# Designing an antibody against a charged face of histone H1

How can an antibody grip a surface crowded with both positive and negative charges? This mostly helical site on a betaproteobacterial histone H1 mixes lysines and arginine with glutamates, so a charge that complements one side chain may repel its neighbour, and little hydrophobic surface is on offer.

Target sequence: MSHHDKLLEALETYKAENEKFQVKGVKASAARARKALQEIAGSCKERRKEITAEKESREGAGAGMSQDAARHAHVRK

Starting antibody Fv: VH: QVQLQQSGAEVKKPGESLKISCEASGYLFKVSYIGWVRQMPGKGLEWMGIIDPEDSDTRYSPPFQGQVTITADRSITTAYLEWSSLKASDTAMYYCARHTFSLEGNAENPWGQGTLVTVSS VL: DIQMTQSPDSLAVSLGERATINCESSQTLLNERVKRNLLAWYQQKPGQPPKLLISWASTRASGVPDRFSGSGSGTSFTLTISSLQAEDVAVYYCQQSYGDVYTFGQGTRLEIK

Predicted complex (target, then binder):
């Protein structure tokens, strides 16, 4: 399951468990809501890394096809 | 879309056991309760109990405590209602329903189509 | 357990007229933390499962016509159908989910006069 999917599932879990805790006072839901928040934070961190890597891969591919990018890379080294 | 699909109608004799099912789809099964509601012929709705599929925590209305067992199986997203020994007075329509915890409401939505259980000699 | 009492048990209303159904609980349904009432209304037509109309005492569920409205707070609640249609013939139930054991009212049968 991708970090995008993990993020969305954790958010669904958080919303439901937070509602159970706030409205019904379900004690186990407080712990589950806090755990879901940890999962959201971790998934956000990992998803940001994935997006950066994909962006750099696309820029690298574009640079290899661009005359200006190829010229600048050649000159610098 | 969210759906609850119940098992088919049952015709049983007093003393027999029975386990009816409620298969959920279209949502994250573990985050909502599944409840069971009895409706005897010509009568109103009676809340029987609920289960939290996440940890199997179960609550029953007093008339049903010890009379039925509510269980859930997360691997097949299914809740069950079980009698160990049916009585003629168990003849009724049985509904499962998802108890939602959302901004839209804290209520039963959706309901299954119902399972008619007939217990007679 | 929280007792839920509906009134009347049945009523007949002319097409296009207002129908009013009352529900009274034996204790408050207002959750002070979220400032909302844990009261729902359901419609059940013959041969069909119940259908959610109103949750949080006054919030219409998706797809429910705006002629249906809920009001009230604490222990006294009302379902109003502002202009009765033929398809509104049904039994209506209130339900509380405030307590550990949820309970339904006894139901109110609505017919065309």
């Amino acid at each position: 399951m991708s970090h995008h999917d993990k993020l969305l599932e954790a958010l669904e879990t958080y919303k439901a468990e937070n509602e159970k805790f706030q409205v019904k006072g379900v004690k186990a839901s407080a712990a589950r809501a806090r755990k879901a928040l940890q999962e959201i934070a971790g998934s956000c961190k990992e998803r940001r890394k994935e997006i950066t890597a994909e962006k750099e891969s696309r820029e690298g591919a574009g640079a290899g096809m661009s005359q200006d990018a190829a010229r600048h890379a050649h000159v610098r080294k | 879309q969210v759906q609850l699909q119940q098992s088919g109608a049952e015709v049983k004799k007093p003393g027999e056991s029975l386990k009816i099912s409620c298969e959920a789809s279209g949502y994250l099964f573990k985050v909502s309760y599944i409840g069971w509601v009895r409706q005897m012929p010509g009568k109103g709705l009676e809340w029987m109990g609920i289960i939290d599929p996440e940890d199997s925590d179960t609550r029953y209305s007093p008339p049903f405590q010890g009379q039925v067992t509510i269980t859930a199986d997360r691997s097949i997203t299914t809740a069950y209602l079980e009698w160990s020994s049916l009585k003629a007075s168990d003849t009724a329509m049985y509904y499962c329903a998802r108890h939602t915890f959302s901004l839209e409401g804290n209520a039963e939505n959706p309901w299954g189509q119902g399972t008619l259980v007939t217990v007679s000699s | 357990d929280i007792q839920m009492t509906q009134s009347p048990d049945s009523l007949a209303v002319s097409l296009g007229e207002r129908a009013t159904i009352n529900c009274e609980s034996s204790q408050t349904l207002l959750n002070e933390r979220v400032k909302r009432n844990l009261l729902a209304w359901y419609q059940q037509k013959p041969g069909q499962p119940p259908k959610l109309l109103i949750s949080w005492a006054s919030t219409r569920a998706s797809g429910v016509p705006d002629r249906f409205s809920g009001s009230g707070s604490g222990t006294s609640f009302t379902l109003t159908i502002s202009s009765l249609q033929a398809e509104d013939v049904a039994v209506y139930y209130c339900q509380q989910s405030y307590g550990d054991v949820y309970t339904f009212g006894q139901g109110t049968r609505l017919e065309i006069k």

Antibody residues are labelled VH or VL and numbered sequentially along each chain; residues without a chain label belong to the target. All structures and binding effects here come from computation, not experiment. Each candidate is built on and compared with the incumbent, the best design so far.

## VH p.Val31Thr and VL p.Arg33Asn

What happens when CDR-H1 gains a hydroxyl and CDR-L1 gives up a positive charge?

Prediction: Computed binding goes up, and this candidate becomes the incumbent. VH Thr31 keeps the valine's contact with Ala16 but loses Thr13 and the backbone hydrogen bond to Lys20. VL Asn33 still bonds to the Gln22 backbone, without the arginine's packing. Val23 trades contact with VL Val34 for VH Phe101. Less positive charge near a lysine-rich patch may help, but neither mutation is tested alone.

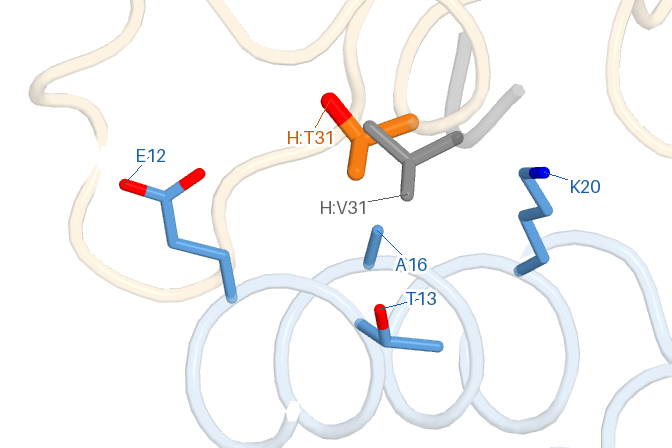
VH p.Val31Thr near Glu12, Thr13, Ala16 and Lys20, with the old side chain gray, the new one orange and target residues blue. Each close-up shows one of several predicted models, with close polar atoms joined by dashes; only those that persist from model to model count as bonds in the text.

## VH p.Tyr33Arg

Can arginine stand in for this CDR-H1 tyrosine?

Prediction: The mutation is predicted to be strongly deleterious and is discarded. VH Tyr33 rests against Lys20, whereas the mutant has no reliable binding mode. Replacing a ring with a positive charge beside lysine plausibly turns packing into repulsion.

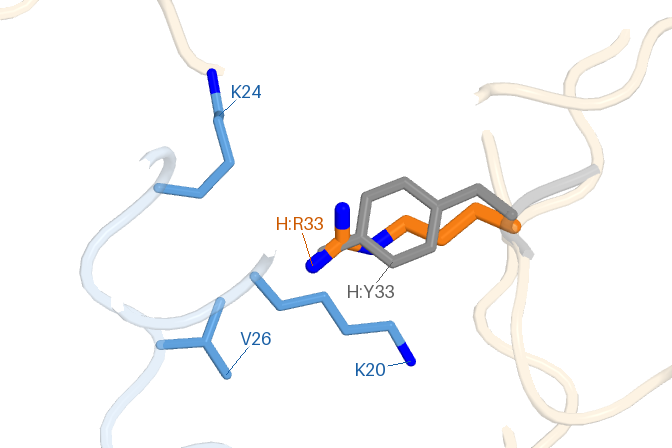
VH p.Tyr33Arg, overlaid on the incumbent's pose, near Lys20, Lys24 and Val26.

## VH p.Tyr33Thr and p.Asp55Leu

How do threonine in CDR-H1 and leucine in CDR-H2 fare together?

Prediction: The predicted effect is negative, so the incumbent stays. VH Thr33 loses the tyrosine's hold on Lys20. VH Leu55 only grazes Val26, Ala28 and Arg32, and the salt bridges from VH Asp55 and VH Asp52 to Arg32 disappear. New contacts from VH Ser102 to Glu19 and VL Tyr102 to Lys24 apparently cannot compensate.

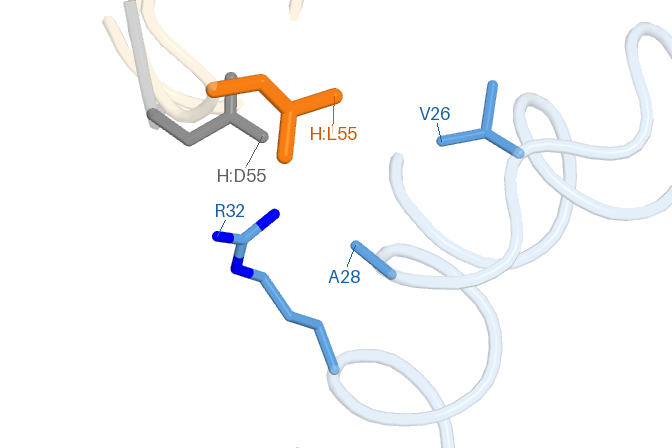
VH p.Asp55Leu near Val26, Ala28 and Arg32.

## VL p.Gly99Arg

What does a long, basic side chain do in CDR-L3?

Prediction: It is expected to reduce affinity and is not kept. The VL Gly99 backbone hydrogen-bonds to Lys24, but arginine makes only marginal contact. Its bulk or like charge may disturb the lysine's approach.

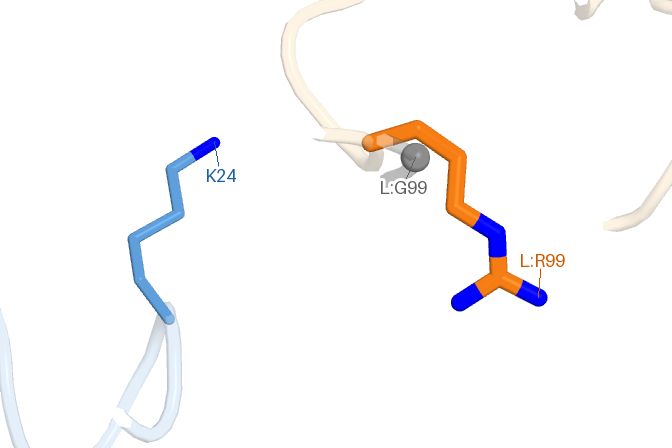
VL p.Gly99Arg near Lys24.

## VH p.Leu28Ser and p.Phe101Thr

What if hydrophobic residues in CDR-H1 and CDR-H3 become small and polar?

Prediction: A large predicted loss leaves the incumbent in place. VH Ser28 gives up the leucine's light contact with Glu9, Glu12 and Thr13. VH Thr101 retains Lys24 but loses the phenylalanine's packing on Val23. Lys24 gains a hydrogen bond from VL Tyr102 while losing those to the VL Tyr98 and VL Gly99 backbones. The ring may help seat the lysine, though its role is not isolated.

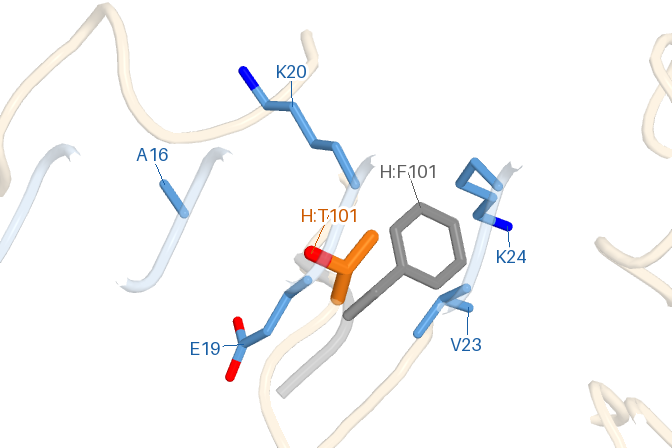
VH p.Phe101Thr near Ala16, Glu19, Lys20, Val23 and Lys24.

## VH p.Tyr33Lys with VL p.Ser97Arg, p.Gly99Ser and p.Tyr102Phe

How does the interface respond to lysine in CDR-H1 and a remodelled CDR-L3?

Prediction: Computed binding goes down sharply, and the candidate is dropped. In the incumbent, VH Tyr33 lies against Lys20, the VL Ser97 and VL Gly99 backbones bond to Lys24, and VL Tyr102 brushes it. The mutant cannot be placed with confidence. New positive charges facing these lysines are plausible culprits, but the other mutations cannot be judged separately.

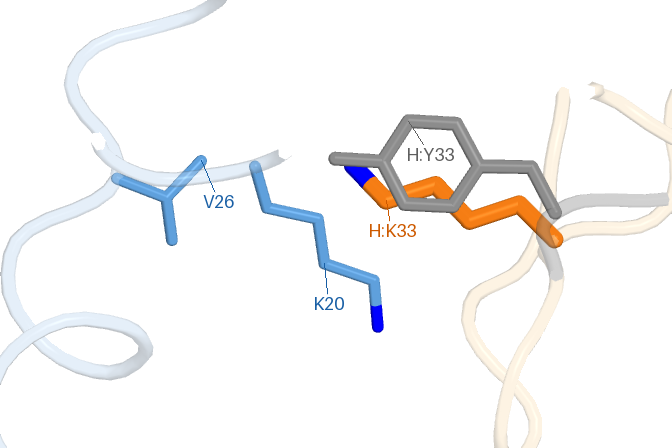
VH p.Tyr33Lys, overlaid on the incumbent's pose, near Lys20 and Val26.

## VL p.Asn31Asp and p.Tyr102Pro

What follows from aspartate in CDR-L1 and proline in CDR-L3?

Prediction: The predicted effect is strongly negative, and neither mutation survives. VL Asn31 normally hydrogen-bonds to the Val23 backbone and VL Tyr102 skims Lys24; now no dependable complex emerges. Aspartate lacks the amide's hydrogen-bond donor, and proline could distort CDR-L3, so either might be responsible.

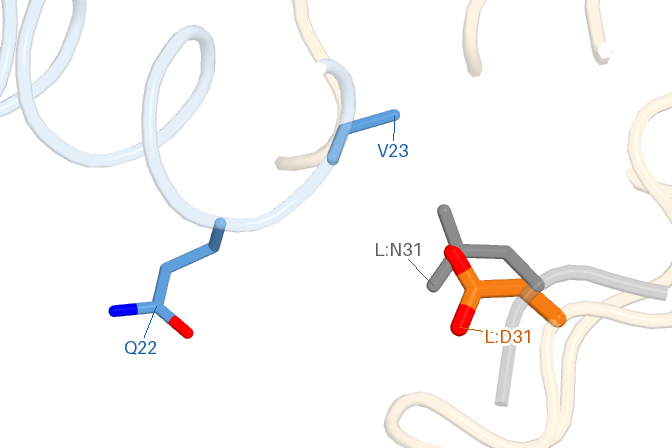
VL p.Asn31Asp, overlaid on the incumbent's pose, near Gln22 and Val23.

## VH p.Leu28Ile and VL p.Val34Met

What comes of exchanging hydrophobic side chains in CDR-H1 and CDR-L1?

Prediction: The pair is predicted to be deleterious and is set aside. VH Ile28 settles against Glu12, which leucine only grazes, and VL Met34 contacts Val23 in place of the valine's Gln22. These shifts do not clearly explain the outcome.

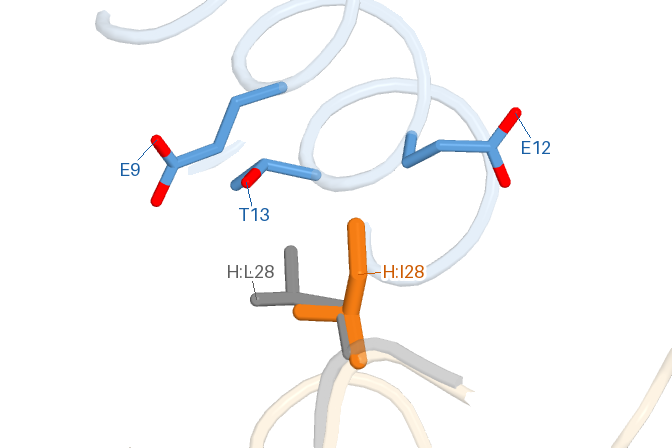
VH p.Leu28Ile near Glu9, Glu12 and Thr13.

## VL p.Asn31Phe, p.Asn33Tyr, p.Val34Met and p.Gly99Val

How do larger, more hydrophobic residues behave in CDR-L1 and CDR-L3?

Prediction: They are expected to reduce affinity greatly, so the incumbent stands. It has VL Asn31 and VL Asn33 bonded to the Val23 and Gln22 backbones, VL Val34 against Gln22, and VL Gly99 bonded to Lys24. The candidate finds no credible pose, perhaps because added bulk crowds out these polar contacts.

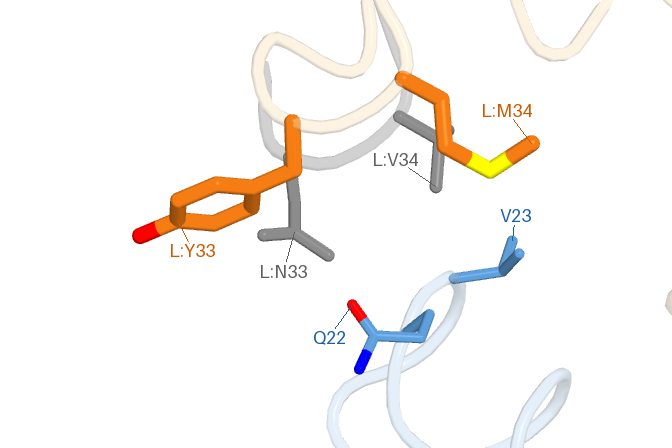
VL p.Val34Met and p.Asn33Tyr, overlaid on the incumbent's pose, near Gln22 and Val23.

## VL p.Gly99Ser

What does serine do on its own at this CDR-L3 position?

Prediction: The mutation is predicted to be beneficial and enters the incumbent. Like glycine, VL Ser99 bonds to Lys24 through its backbone, so the contacts do not explain the gain. A small, less flexible residue may steady the loop. Its earlier appearance in a poor combination says little about its own effect.

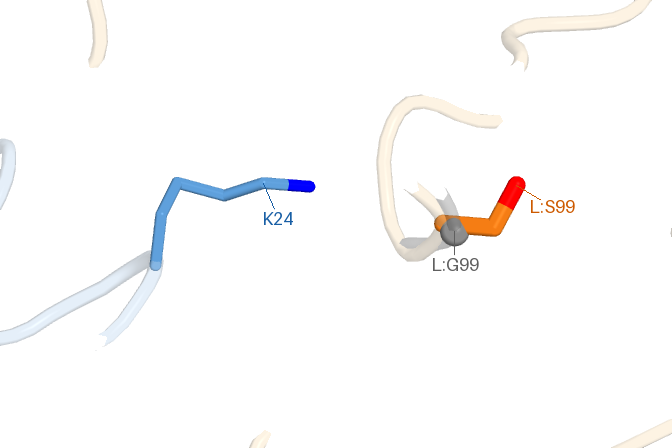
VL p.Gly99Ser near Lys24.

## VH p.Phe101Val and p.Ser102Asn

How does CDR-H3 perform with valine and asparagine side by side?

Prediction: Computed binding goes down, and both mutations are rejected. VH Val101 contacts Glu19 and Val23, whereas phenylalanine spans Val23 and Lys24. VH Asn102, like serine, hardly reaches Glu19. The VH Asp52 bridge to Arg32, VL Trp56 packing on Val23 and the VL Tyr98 bond to Lys24 vanish, again suggesting that the ring supports the wider interface.

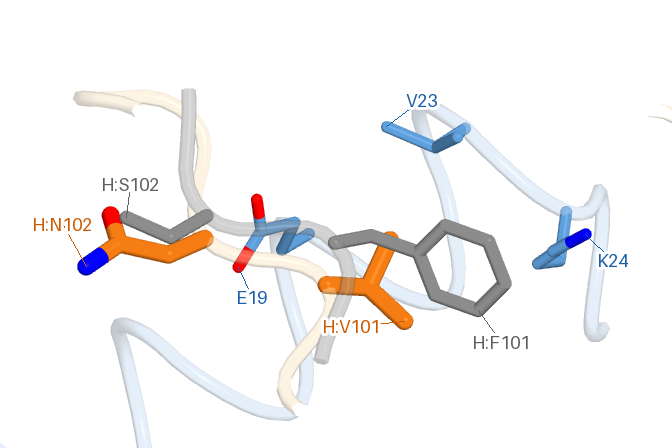
VH p.Phe101Val and p.Ser102Asn near Glu19, Val23 and Lys24.

## VH p.Asp52Pro and p.Glu104Asp

What results from proline in CDR-H2 and a shorter acid in CDR-H3?

Prediction: The result is a predicted loss, and the incumbent remains. VH Pro52 forfeits the aspartate's salt bridges to Lys20 and Arg32. VH Asp104 bridges to Lys15, which the glutamate scarcely touches, but sits near the like-charged Glu19. VH Leu28 and VH Thr31 gain packing on Glu12. The lost bridges seem to outweigh these additions.

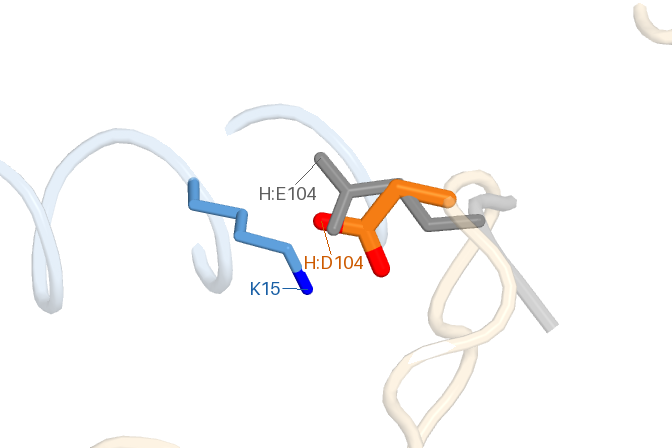
VH p.Glu104Asp near Lys15.

## VH p.Asp55Trp and VL p.Val34Thr

What is the effect of tryptophan in CDR-H2 with threonine in CDR-L1?

Prediction: The combination is predicted to be highly deleterious and goes no further. Before mutation, VH Asp55 pairs with Arg32, and VL Val34 nestles against Gln22 and Val23; afterwards, the binding mode is uncertain. As with leucine at VH position 55, losing the acid may matter, though both tests include another mutation.

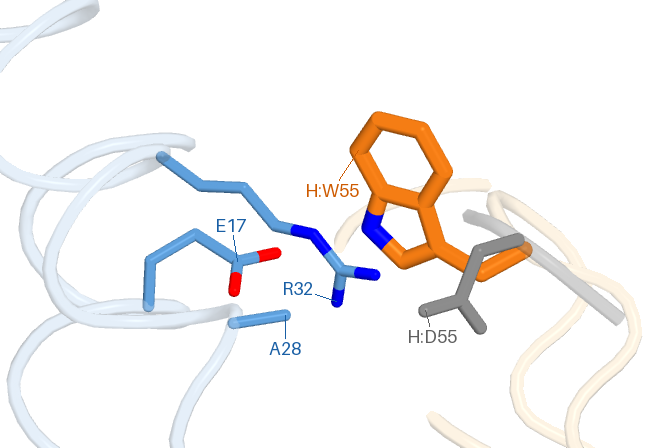
VH p.Asp55Trp, overlaid on the incumbent's pose, near Glu17, Ala28 and Arg32.

## VH p.Glu54Ala and p.Ser102Asp with VL p.Thr59Ile and p.Ser97Phe

What if CDR-H2 loses an acid, CDR-H3 gains one, and CDR-L2 and CDR-L3 become more hydrophobic?

Prediction: This set is expected to enhance affinity and becomes the incumbent. VH Ala54 still touches Arg32, without the glutamate's like charge near Glu17. VH Asp102 bridges to Lys15, despite lying close to Glu19, which serine merely brushes. VL Phe97 preserves the backbone bond to Lys24, and VL position 59 has no stable target contact either way. VH Leu28 adds packing and a backbone bond to Glu12, and VH Phe101 reaches Glu19. Better charge placement is a plausible cause, but no single mutation can take the credit.

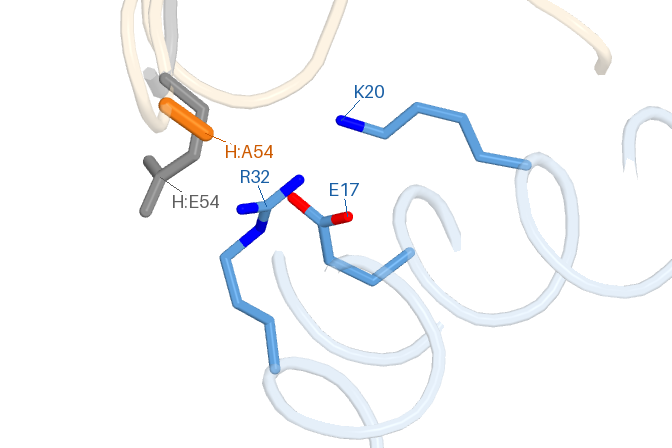
VH p.Glu54Ala near Glu17, Lys20 and Arg32.

## VH p.Tyr27Phe and p.Leu28Met with VL p.Val34Leu and p.Ser99Glu

How do conservative swaps in CDR-H1 and CDR-L1 combine with glutamate in CDR-L3?

Prediction: The predicted effect is negative, so the incumbent holds. VH Phe27 loses the tyrosine's faint contact with Glu12, and VH Met28 keeps Glu9 and Glu12 packing but drops the backbone bond. VL Leu34 retains Gln22 and Val23, while VL Glu99 keeps the backbone bond to Lys24 without adding a salt bridge. VH Thr31 gains contacts with Thr13 and Lys20, but VL Asn33 releases Gln22 and VL Leu38 leaves Val23, losses that may tip the balance.

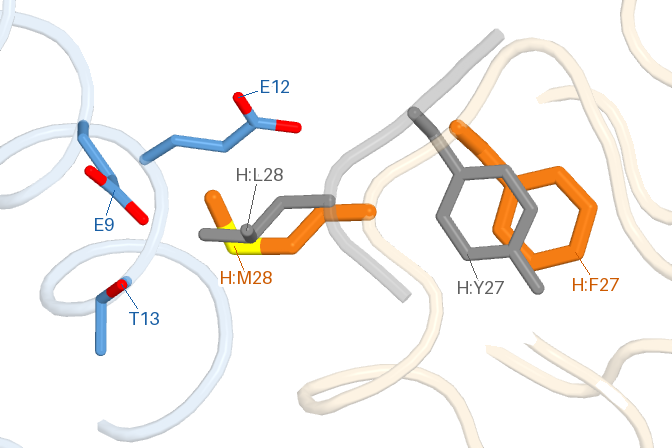
VH p.Leu28Met and p.Tyr27Phe near Glu9, Glu12 and Thr13.

## What this target wants from a binder

The best design carries VH p.Val31Thr, p.Glu54Ala and p.Ser102Asp with VL p.Arg33Asn, p.Thr59Ile, p.Ser97Phe and p.Gly99Ser. Its predicted binding is far better than the starting antibody's, with moderate confidence in the modelled interface.

Final sequence: VH: QVQLQQSGAEVKKPGESLKISCEASGYLFKTSYIGWVRQMPGKGLEWMGIIDPADSDTRYSPPFQGQVTITADRSITTAYLEWSSLKASDTAMYYCARHTFDLEGNAENPWGQGTLVTVSS VL: DIQMTQSPDSLAVSLGERATINCESSQTLLNENVKRNLLAWYQQKPGQPPKLLISWASIRASGVPDRFSGSGSGTSFTLTISSLQAEDVAVYYCQQFYSDVYTFGQGTRLEIK

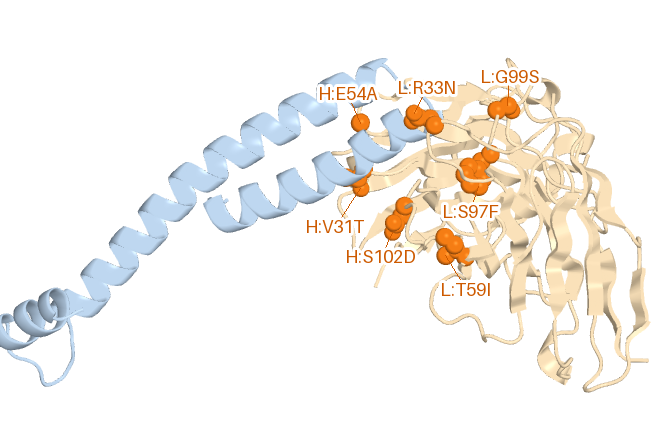
The final complex, with the target pale blue, the antibody pale orange and side chains that differ from the start as orange spheres.

The predictions favor aspartates at VH positions 52 and 55, where the former pairs with Lys20 and both pair with Arg32. They favor aromatic rings at VH Tyr33, against Lys20, and VH Phe101, across Glu19, Lys20, Val23 and Lys24. Leucine at VH position 28 suits the Glu9 and Glu12 end, and VH Ala54 with VH Asp102 is favored as part of a combination.

In VL, the predictions favor asparagines at positions 31 and 33 for the target backbone, with VL Val34, VL Leu38 and VL Trp56 around Val23. The backbone of VL positions 97 to 99 holds Lys24, with serine preferred at 99.

They disfavor positive charges facing Lys20 or Lys24, extra bulk in CDR-L1, and removal of the key rings or aspartates, although much of this evidence comes from combined mutations. Acids need careful placement, because Glu17 and Glu19 lie beside the basic residues they can pair with.